The target was a bacterial nucleotidyltransferase substrate-binding protein.

Target sequence: MRKSEVVLKIQAFERALERLKEAVERAVDDLDKDGVIQRFEFTVELLWKTLKAVLEYHGVECYSPRNCIKEAFKANLIDDDEIIFDMLEDRNLSSHVYSKEMSEKIFERIKNVYLEYLERLDLRARL

Starting nanobody, numbered sequentially along the chain: DVQLVESGGGLVQPGGSLRLSCAASESLENIILLAWYRQGPGEQRELVAVITIRGTKLYADSVKGRFTISRDNAKNMVYLLMSNLRPEDTAVYYCNRLGEKPWGQGTQVTVSS

Predicted structure:
């Protein structure tokens, strides 16, 4: 994959993360929190696909979300694979069975843990 | 089910330090996220610090630079080292698996001159 194509994927991830941050900052009611969870799901999808693209640029192939995250950790693109595995689990939970208690827990993890960790990532520096 | 028991709270003067401890009933080796929360008088419980199994540490803005979370998986312990304490740090402090019920009894920290 060309460097310019990888940069576009990183930019798409960065825009999704910005929109997630805005939604978290503005969330007041349950509908707002559901919107945050939807943006989070999209952001997580873009994250592992962007990690895949960055890895491929460096000659490393990966074939699944979990495998790509493990390879990214080995390659020092990320410094904590386990927090991203938690993100994948929460994305999967939010798309299958949905209760108010579950959505509150997922929202709190997004707000207090996931958003801050994702904002620390500097994938451009890894090209 | 892992039980988490908080201790080490007390009365301290402004500018002082305390180290809170959290003893787990079982191994922490497979617990990805551990957190300290606090609840001040008449307030809602708020997140203070998080530590991941990889050692990533995240802090509330109000405590950044003053508090340090740590974990010792071999001893089944989580710690919160609190430095440069202020009256607004007065609260019951809880150790938890990131908001999972049930909550422990907590440990009281009171910062008063």
């Amino acid at each position: 994959m060309r460097k310019s194509e990888v940069v576009l994927k990183i930019q798409a991830f960065e825009r999704a993360l910005e929109r997630l941050k805005e939604a978290v900052e503005r969330a007041v009611d349950d509908l707002d929190k559901d919107g945050v969870i939807q943006r989070f799901e999209f952001t997580v999808e873009l994250l592992w696909k962007t990690l895949k693209a960055v890895l491929e640029y460096h000659g490393v192939e990966c074939y699944s979300p979990r495998n790509c995250i493990k390879e990214a950790f080995k390659a020092n693109l990320i410094d904590d694979d386990e927090i991203i595995f938690d993100m994948l689990e929460d994305r999967n939970l939010s798309s299958h069975v949905y209760s108010k208690e579950m959505s509150e827990k997922i929202f709190e993890r997004i707000k207090n843990v996931y958003l801050e960790y994702l904002e620390r990532l500097d994938l451009r520096a890894r090209l | 089910d892992v039980q988490l028991v908080e201790s080490g709270g007390g009365l301290v003067q402004p500018g002082g330090s305390l180290r809170l401890s959290c003893a787990a009933s079982e191994s922490l080796e497979n617990i990805i996220l551990l957190a300290w929360y606090r609840q001040g008088p008449g307030e809602q419980r708020e997140l203070v610090a998080v530590i991941t199994i990889r050692g990533t540490k995240l802090y509330a803005d109000s405590v950044k630079g003053r508090f340090t979370i740590s974990r010792d998986n071999a001893k089944n312990m989580v710690y919160l080292l609190m430095s440069n304490l202020r009256p607004e740090d007065t609260a019951v402090y809880y150790c938890n698996r990131l908001g999972e019920k049930p909550w422990g009894q907590g440990t009281q920290v009171t910062v008063s001159s």

Nothing was measured in the lab, and every structure and effect on binding here was a model's prediction.

The R54H variant, modelled in complex with the target, was seemingly a much weaker binder than the starting design. In CDR2, R54 had lain against the target's F73, D80 and E82 and formed salt bridges with D81 and E82. The histidine variant could not be placed reliably, perhaps because a shorter, mostly neutral side chain served this acidic patch poorly. R54 stayed.

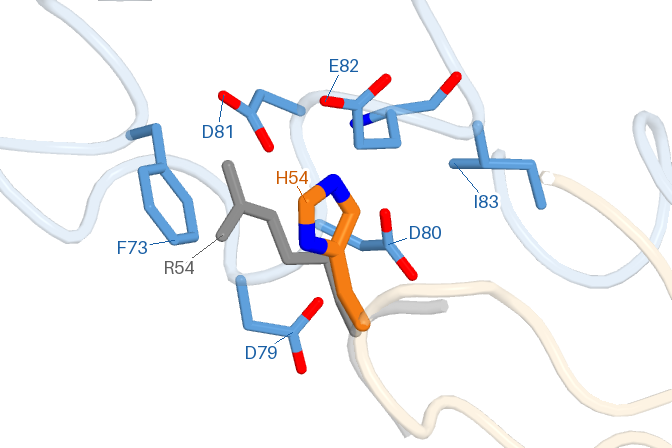
R54H laid onto the earlier pose near target F73 and D79 to I83, with the old side chain gray, the new one orange and target residues blue. Here and below, any dashes link polar atoms that lie close in one sampled model; a bond that most other predictions lack is treated as absent in the text.

When L58I was introduced, the predicted complex was much tighter, and this became the working design. Both side chains at this CDR2 position touched the target's V113 and E116, while the binder's V50 lost its contact with V113. Isoleucine's branching may have fitted the surface better, but the contacts did not explain the gain.

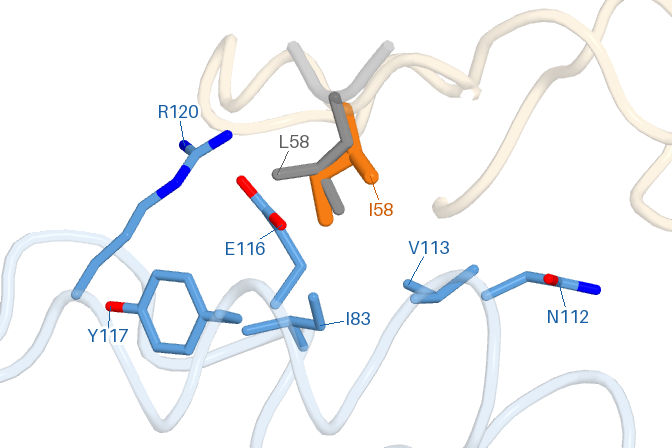
L58I beside target V113, E116 and Y117.

The model suggested that I58V left affinity far lower than before. Valine still met the target's E116 but no longer reached V113. Losing a single carbon apparently removed an important hydrophobic contact, so I58 was kept.

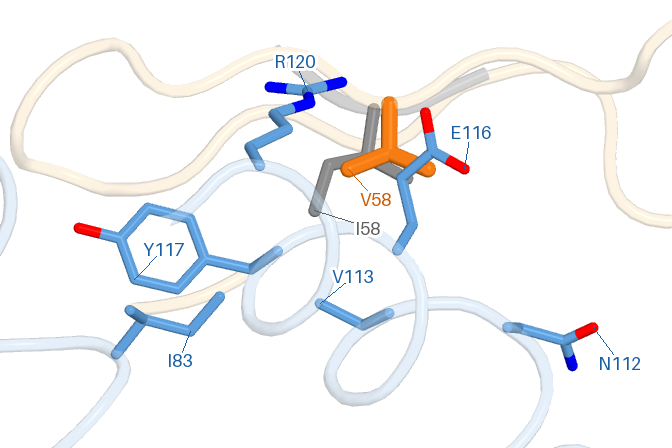
I58V beside target V113, E116 and Y117.

Introduced into the binder, R54D gave a severely compromised predicted affinity and was dropped. No dependable pose emerged. The edit put a negative charge where arginine had paired with the target's D81 and E82, making repulsion a likely cause.

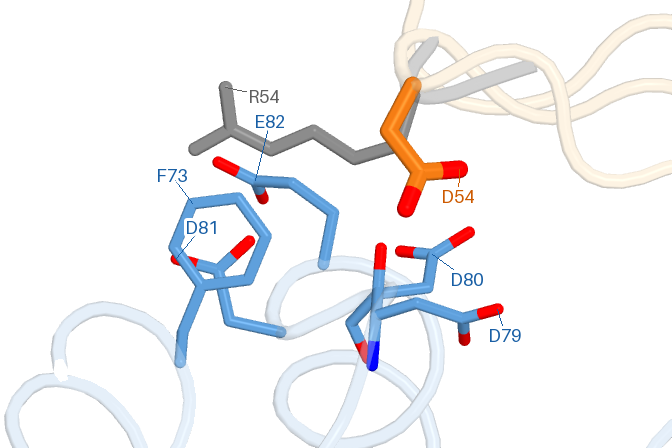
R54D laid onto the earlier pose near target F73, D80, D81 and E82.

My read of the prediction for I58Q was a large loss in affinity. Isoleucine had rested on the target's V113 and E116, whereas the glutamine variant had no trustworthy placement. A polar amide was probably a poor partner for V113, and the working design kept I58.

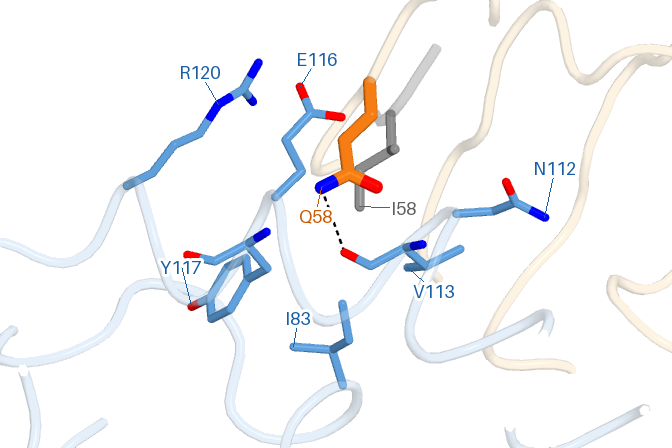
I58Q near target V113, E116 and Y117.

The thing to know about T52S+I58F was that it greatly strengthened the modelled interaction, and both edits were carried forward. In CDR2, S52 preserved threonine's hydrogen bond to the target's D80 and added contact with I83. F58 kept V113 and E116 and extended to I83, Y117 and R120. Elsewhere, the binder's L33 and V50 picked up target V113 and its I32 met D86, while its K64 lost a salt bridge to E116. The broad aromatic ring plausibly covered this partly hydrophobic surface better, though neither edit was tested alone.

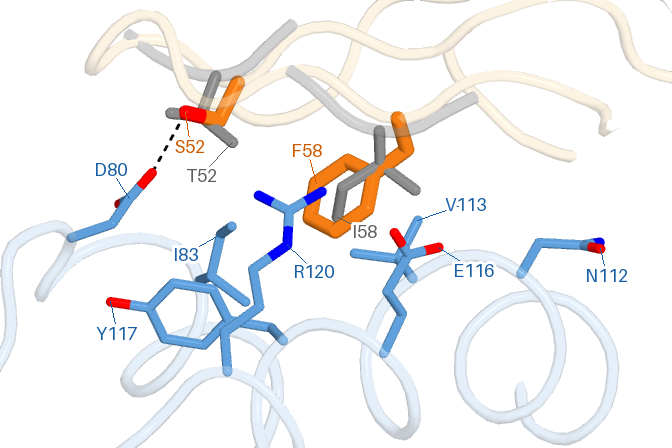
T52S+I58F among target D80, I83, V113, E116, Y117 and R120.

The S52L+G99L variant appeared in the model to be a far weaker binder and was set aside. L52 still touched the target's I83 but had no hydroxyl to offer D80. The binder's T56 also lost its hydrogen bond to D80 and its contact with I83, and R54 stopped resting against E82. In CDR3, G99 had only grazed target K105, whereas L99 met E108. Disrupted bonding around D80 seemed the likelier cause, although the edits were not separated.

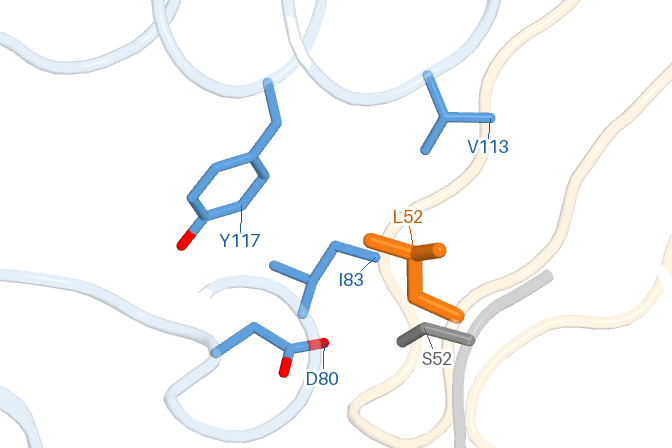
S52L beside target D80, I83, V113 and Y117.

With I32N+F58M+L98Q introduced, the predicted complex was about as tight as before, and the working design stood. In CDR1, I32 had leaned on the target's E82 and D86, while N32 hydrogen-bonded to the E82 backbone and to D86. M58 kept the ring's partners except I83. In CDR3, L98 had lain against target R109, but Q98 only brushed it and D86. The new polar bonds may have offset the lost packing.

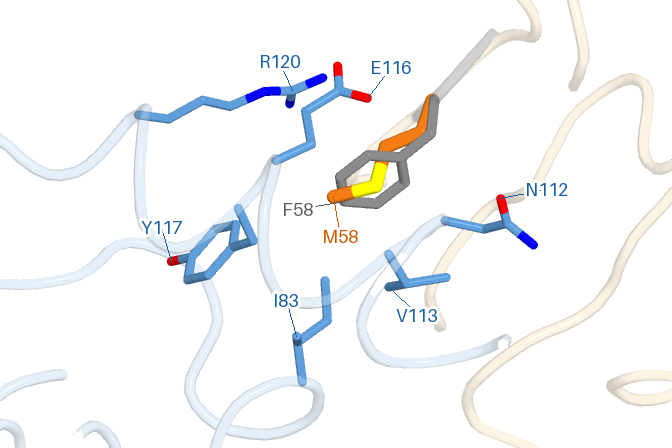
F58M among target I83, V113, E116, Y117 and R120.

The model suggested that E100R left affinity much lower, so it was not adopted at this step. E100 in CDR3 had formed a salt bridge with the target's K105, and the variant yielded no reliable complex. Reversing the charge removed that pairing, apparently without securing a replacement in this background.

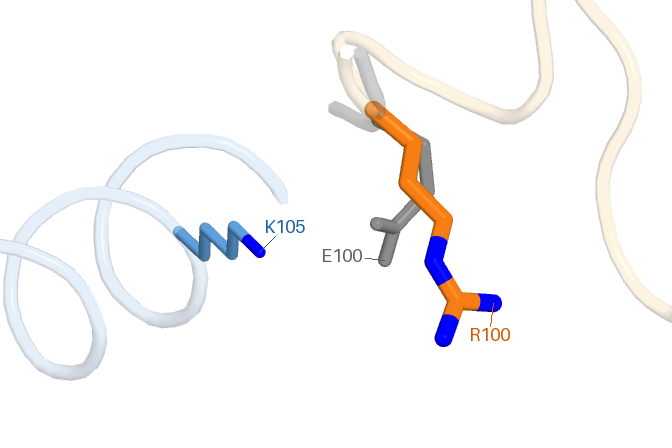
E100R laid onto the earlier pose near target K105.

Introduced together, I53D+F58G+E100Q sharply reduced the expected affinity and were discarded. The model could not settle on a binding position. D53 placed an acid where this CDR2 isoleucine had touched the target's E82, G58 removed the ring that spanned I83 to R120, and Q100 gave up the charge that paired with K105. Any of these could have contributed.

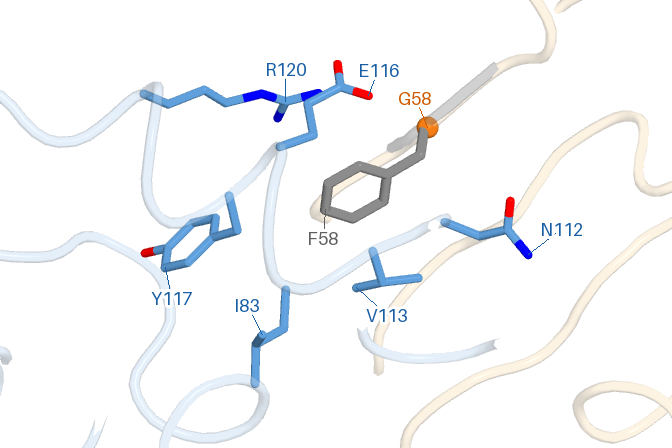
F58G laid onto the earlier pose near target I83, V113, E116 and Y117.

I read S52D+R54Y as a probable loss in modelled affinity, and it was not kept. The binder moved to a different pose, with D52 forming a salt bridge to the target's R15 and Y54 lying against A16 and R19. The original residues had both engaged target D80. Adding an acid while removing a positive charge presumably made that acidic site less hospitable.

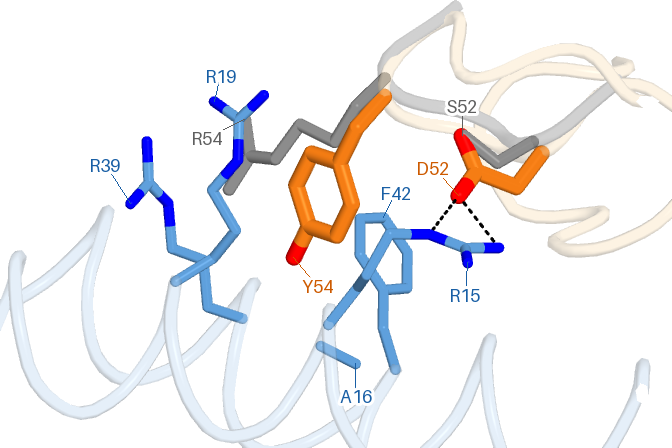
S52D+R54Y near target R15, A16 and R19, with the old binder laid onto the new pose.

The main point about R54N+T56E+F58W was that it greatly weakened the predicted interaction, leaving the working design unchanged. No convincing pose was found. N54 lacked the charge for the target's D81 and E82, and E56 put a carboxylate where this CDR2 threonine had hydrogen-bonded to D80 and touched I83 and Y117. Alongside those changes, it was impossible to tell whether tryptophan could fit the F58 site.

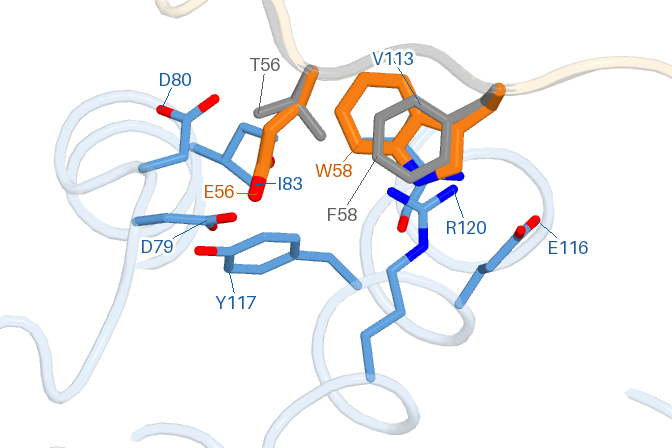
T56E+F58W laid onto the earlier pose near target D80, I83, V113 and Y117.

Modelled with the target, the L33H+S52R+L98M variant was seemingly a much weaker binder and went no further. Its placement was uncertain. L33 in CDR1 had touched the target's V113, S52 had bonded to D80, and L98 had rested on R109. Although its charge complemented D80, arginine may have been too bulky at 52, but the other edits could also have been responsible.

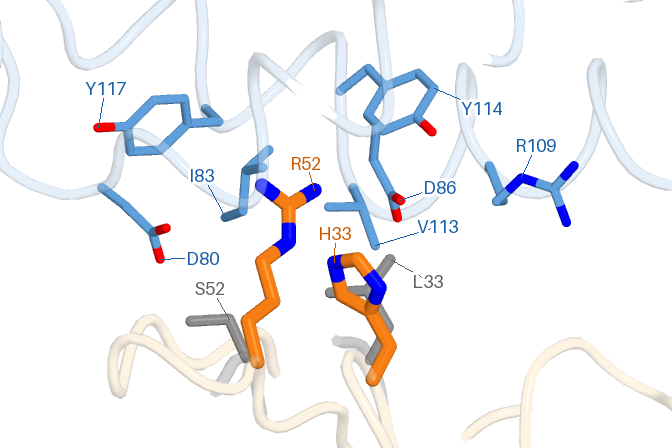
L33H+S52R laid onto the earlier pose near target D80, I83, D86 and V113.

When R54N+F58L was introduced, the computed complex was far weaker, and neither edit was retained. There was no reliable pose to inspect. Asparagine could not reproduce the salt bridges to the target's D81 and E82, and leucine offered less surface than phenylalanine to the patch around V113. Leucine had supported a pose in the starting design, which cast suspicion on R54N without isolating it.

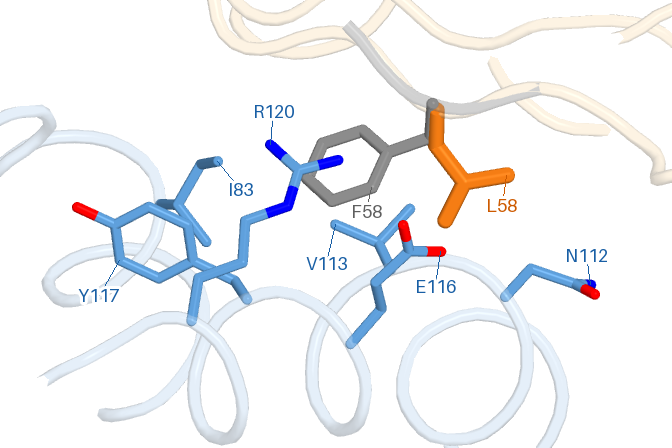
F58L laid onto the earlier pose near target I83, V113, E116 and Y117.

The model suggested that R54K+K57D+F58K left affinity far below that of the working design, which was kept. The variant's position was unresolved. K54 preserved the charge facing the target's D81 and E82 but lacked arginine's flat guanidinium group. K57 in CDR2 had bonded to target R120 through a backbone hydrogen bond, so its side chain's role was unclear. K58 brought a charge to the surface around I83 and V113. This step could not show whether lysine alone would serve at 54.

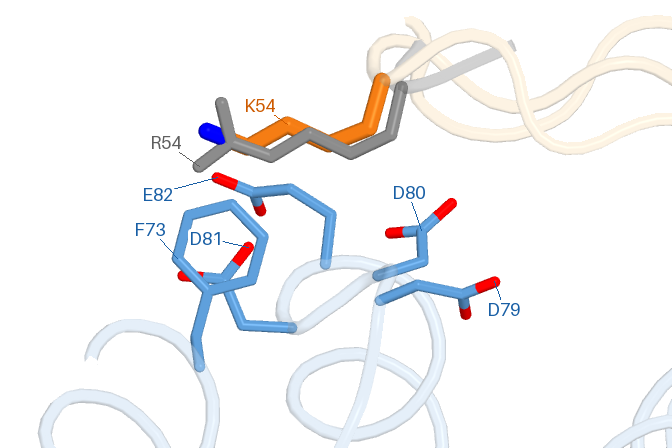
R54K near target F73, D80, D81 and E82.

Introduced into the binder, I32R+F58N+K101G gave a much poorer predicted affinity and was rejected. R32 kept isoleucine's contact with the target's D86 and added salt bridges to D86 and E89. N58 hydrogen-bonded to the N112 backbone and to R120 and still touched E116, but lost I83, V113 and Y117. Neither lysine nor glycine at CDR3 position 101 made steady contact. The lost hydrophobic coverage probably outweighed the new polar bonds.

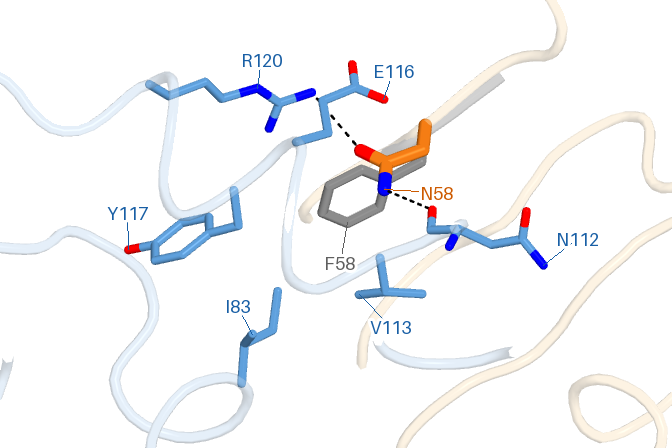
F58N among target I83, N112, V113, E116, Y117 and R120.

My read on E29A was that it probably made no real difference to computed affinity. This CDR1 position had no lasting contact with the target as either glutamate or alanine, which fitted the result. E29 remained.

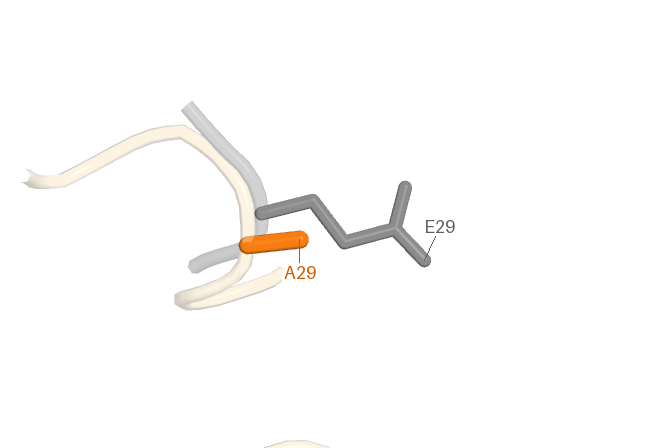
E29A, with no target residue close enough to be drawn.

The thing to know about I32R+I53S+E100R was that it strengthened the predicted interaction, and all three edits entered the working design. R32 kept contact with the target's E82 and D86, reached F85, and formed salt bridges with E82 and E89. S53 only skimmed E82, which isoleucine had rested against. R100 exchanged the K105 pairing for salt bridges with D86 and D90. The binder's L33 shifted from target V113 to D86, its L98 gained a backbone hydrogen bond with R109, and its K101 paired with target E101.

These gains apparently outweighed the like charges nearby, with target R66 close to R32 and target R109 against R100. Because E100R alone had been strongly unfavorable, its effect seemed to depend on one or both companion edits, perhaps through a repositioning of the loops.

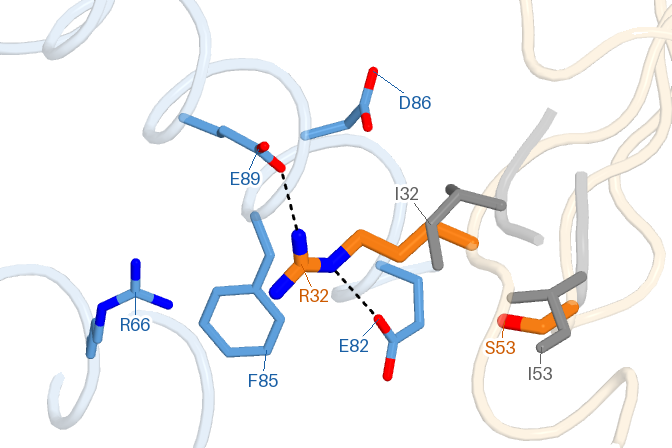
I32R+I53S near target R66, E82, F85, D86 and E89.

The best design overall carried I32R+T52S+I53S+L58F+E100R. It had a confidently modelled interface and was predicted to bind far better than the start.

Final sequence: DVQLVESGGGLVQPGGSLRLSCAASESLENIRLLAWYRQGPGEQRELVAVISSRGTKFYADSVKGRFTISRDNAKNMVYLLMSNLRPEDTAVYYCNRLGRKPWGQGTQVTVSS

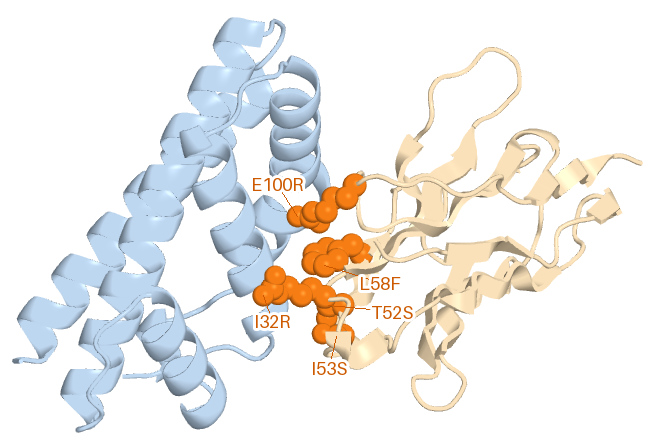
The whole final complex, with the target pale blue, the binder pale orange and side chains that differ from the start as orange spheres.

Taken together, the predictions favored a binder anchored by CDR2. Arginine at 54 served the target's F73 and its acidic D80 to E82 stretch, and every variant replacing it fared worse. Small hydroxyl side chains at 52 and 56 supplied hydrogen bonds to target D80. Position 58 favored a substantial hydrophobic side chain, with phenylalanine covering target I83, V113, E116, Y117 and R120. Isoleucine had beaten both leucine and valine there, and methionine was tolerated in one combination, so shape seemed to matter as well as size.

Beyond that anchor, the predictions favored arginines at 32 and 100, introduced together with S53, to engage the target's E82, D86, E89 and D90. They argued against acids facing target D80 to E82, bulky residues at 52, small or polar residues at 58, and reversing the charge at 100 on its own. Much of that evidence came from combined edits, so the best-supported preferences were arginine at 54 and hydrophobic coverage at 58.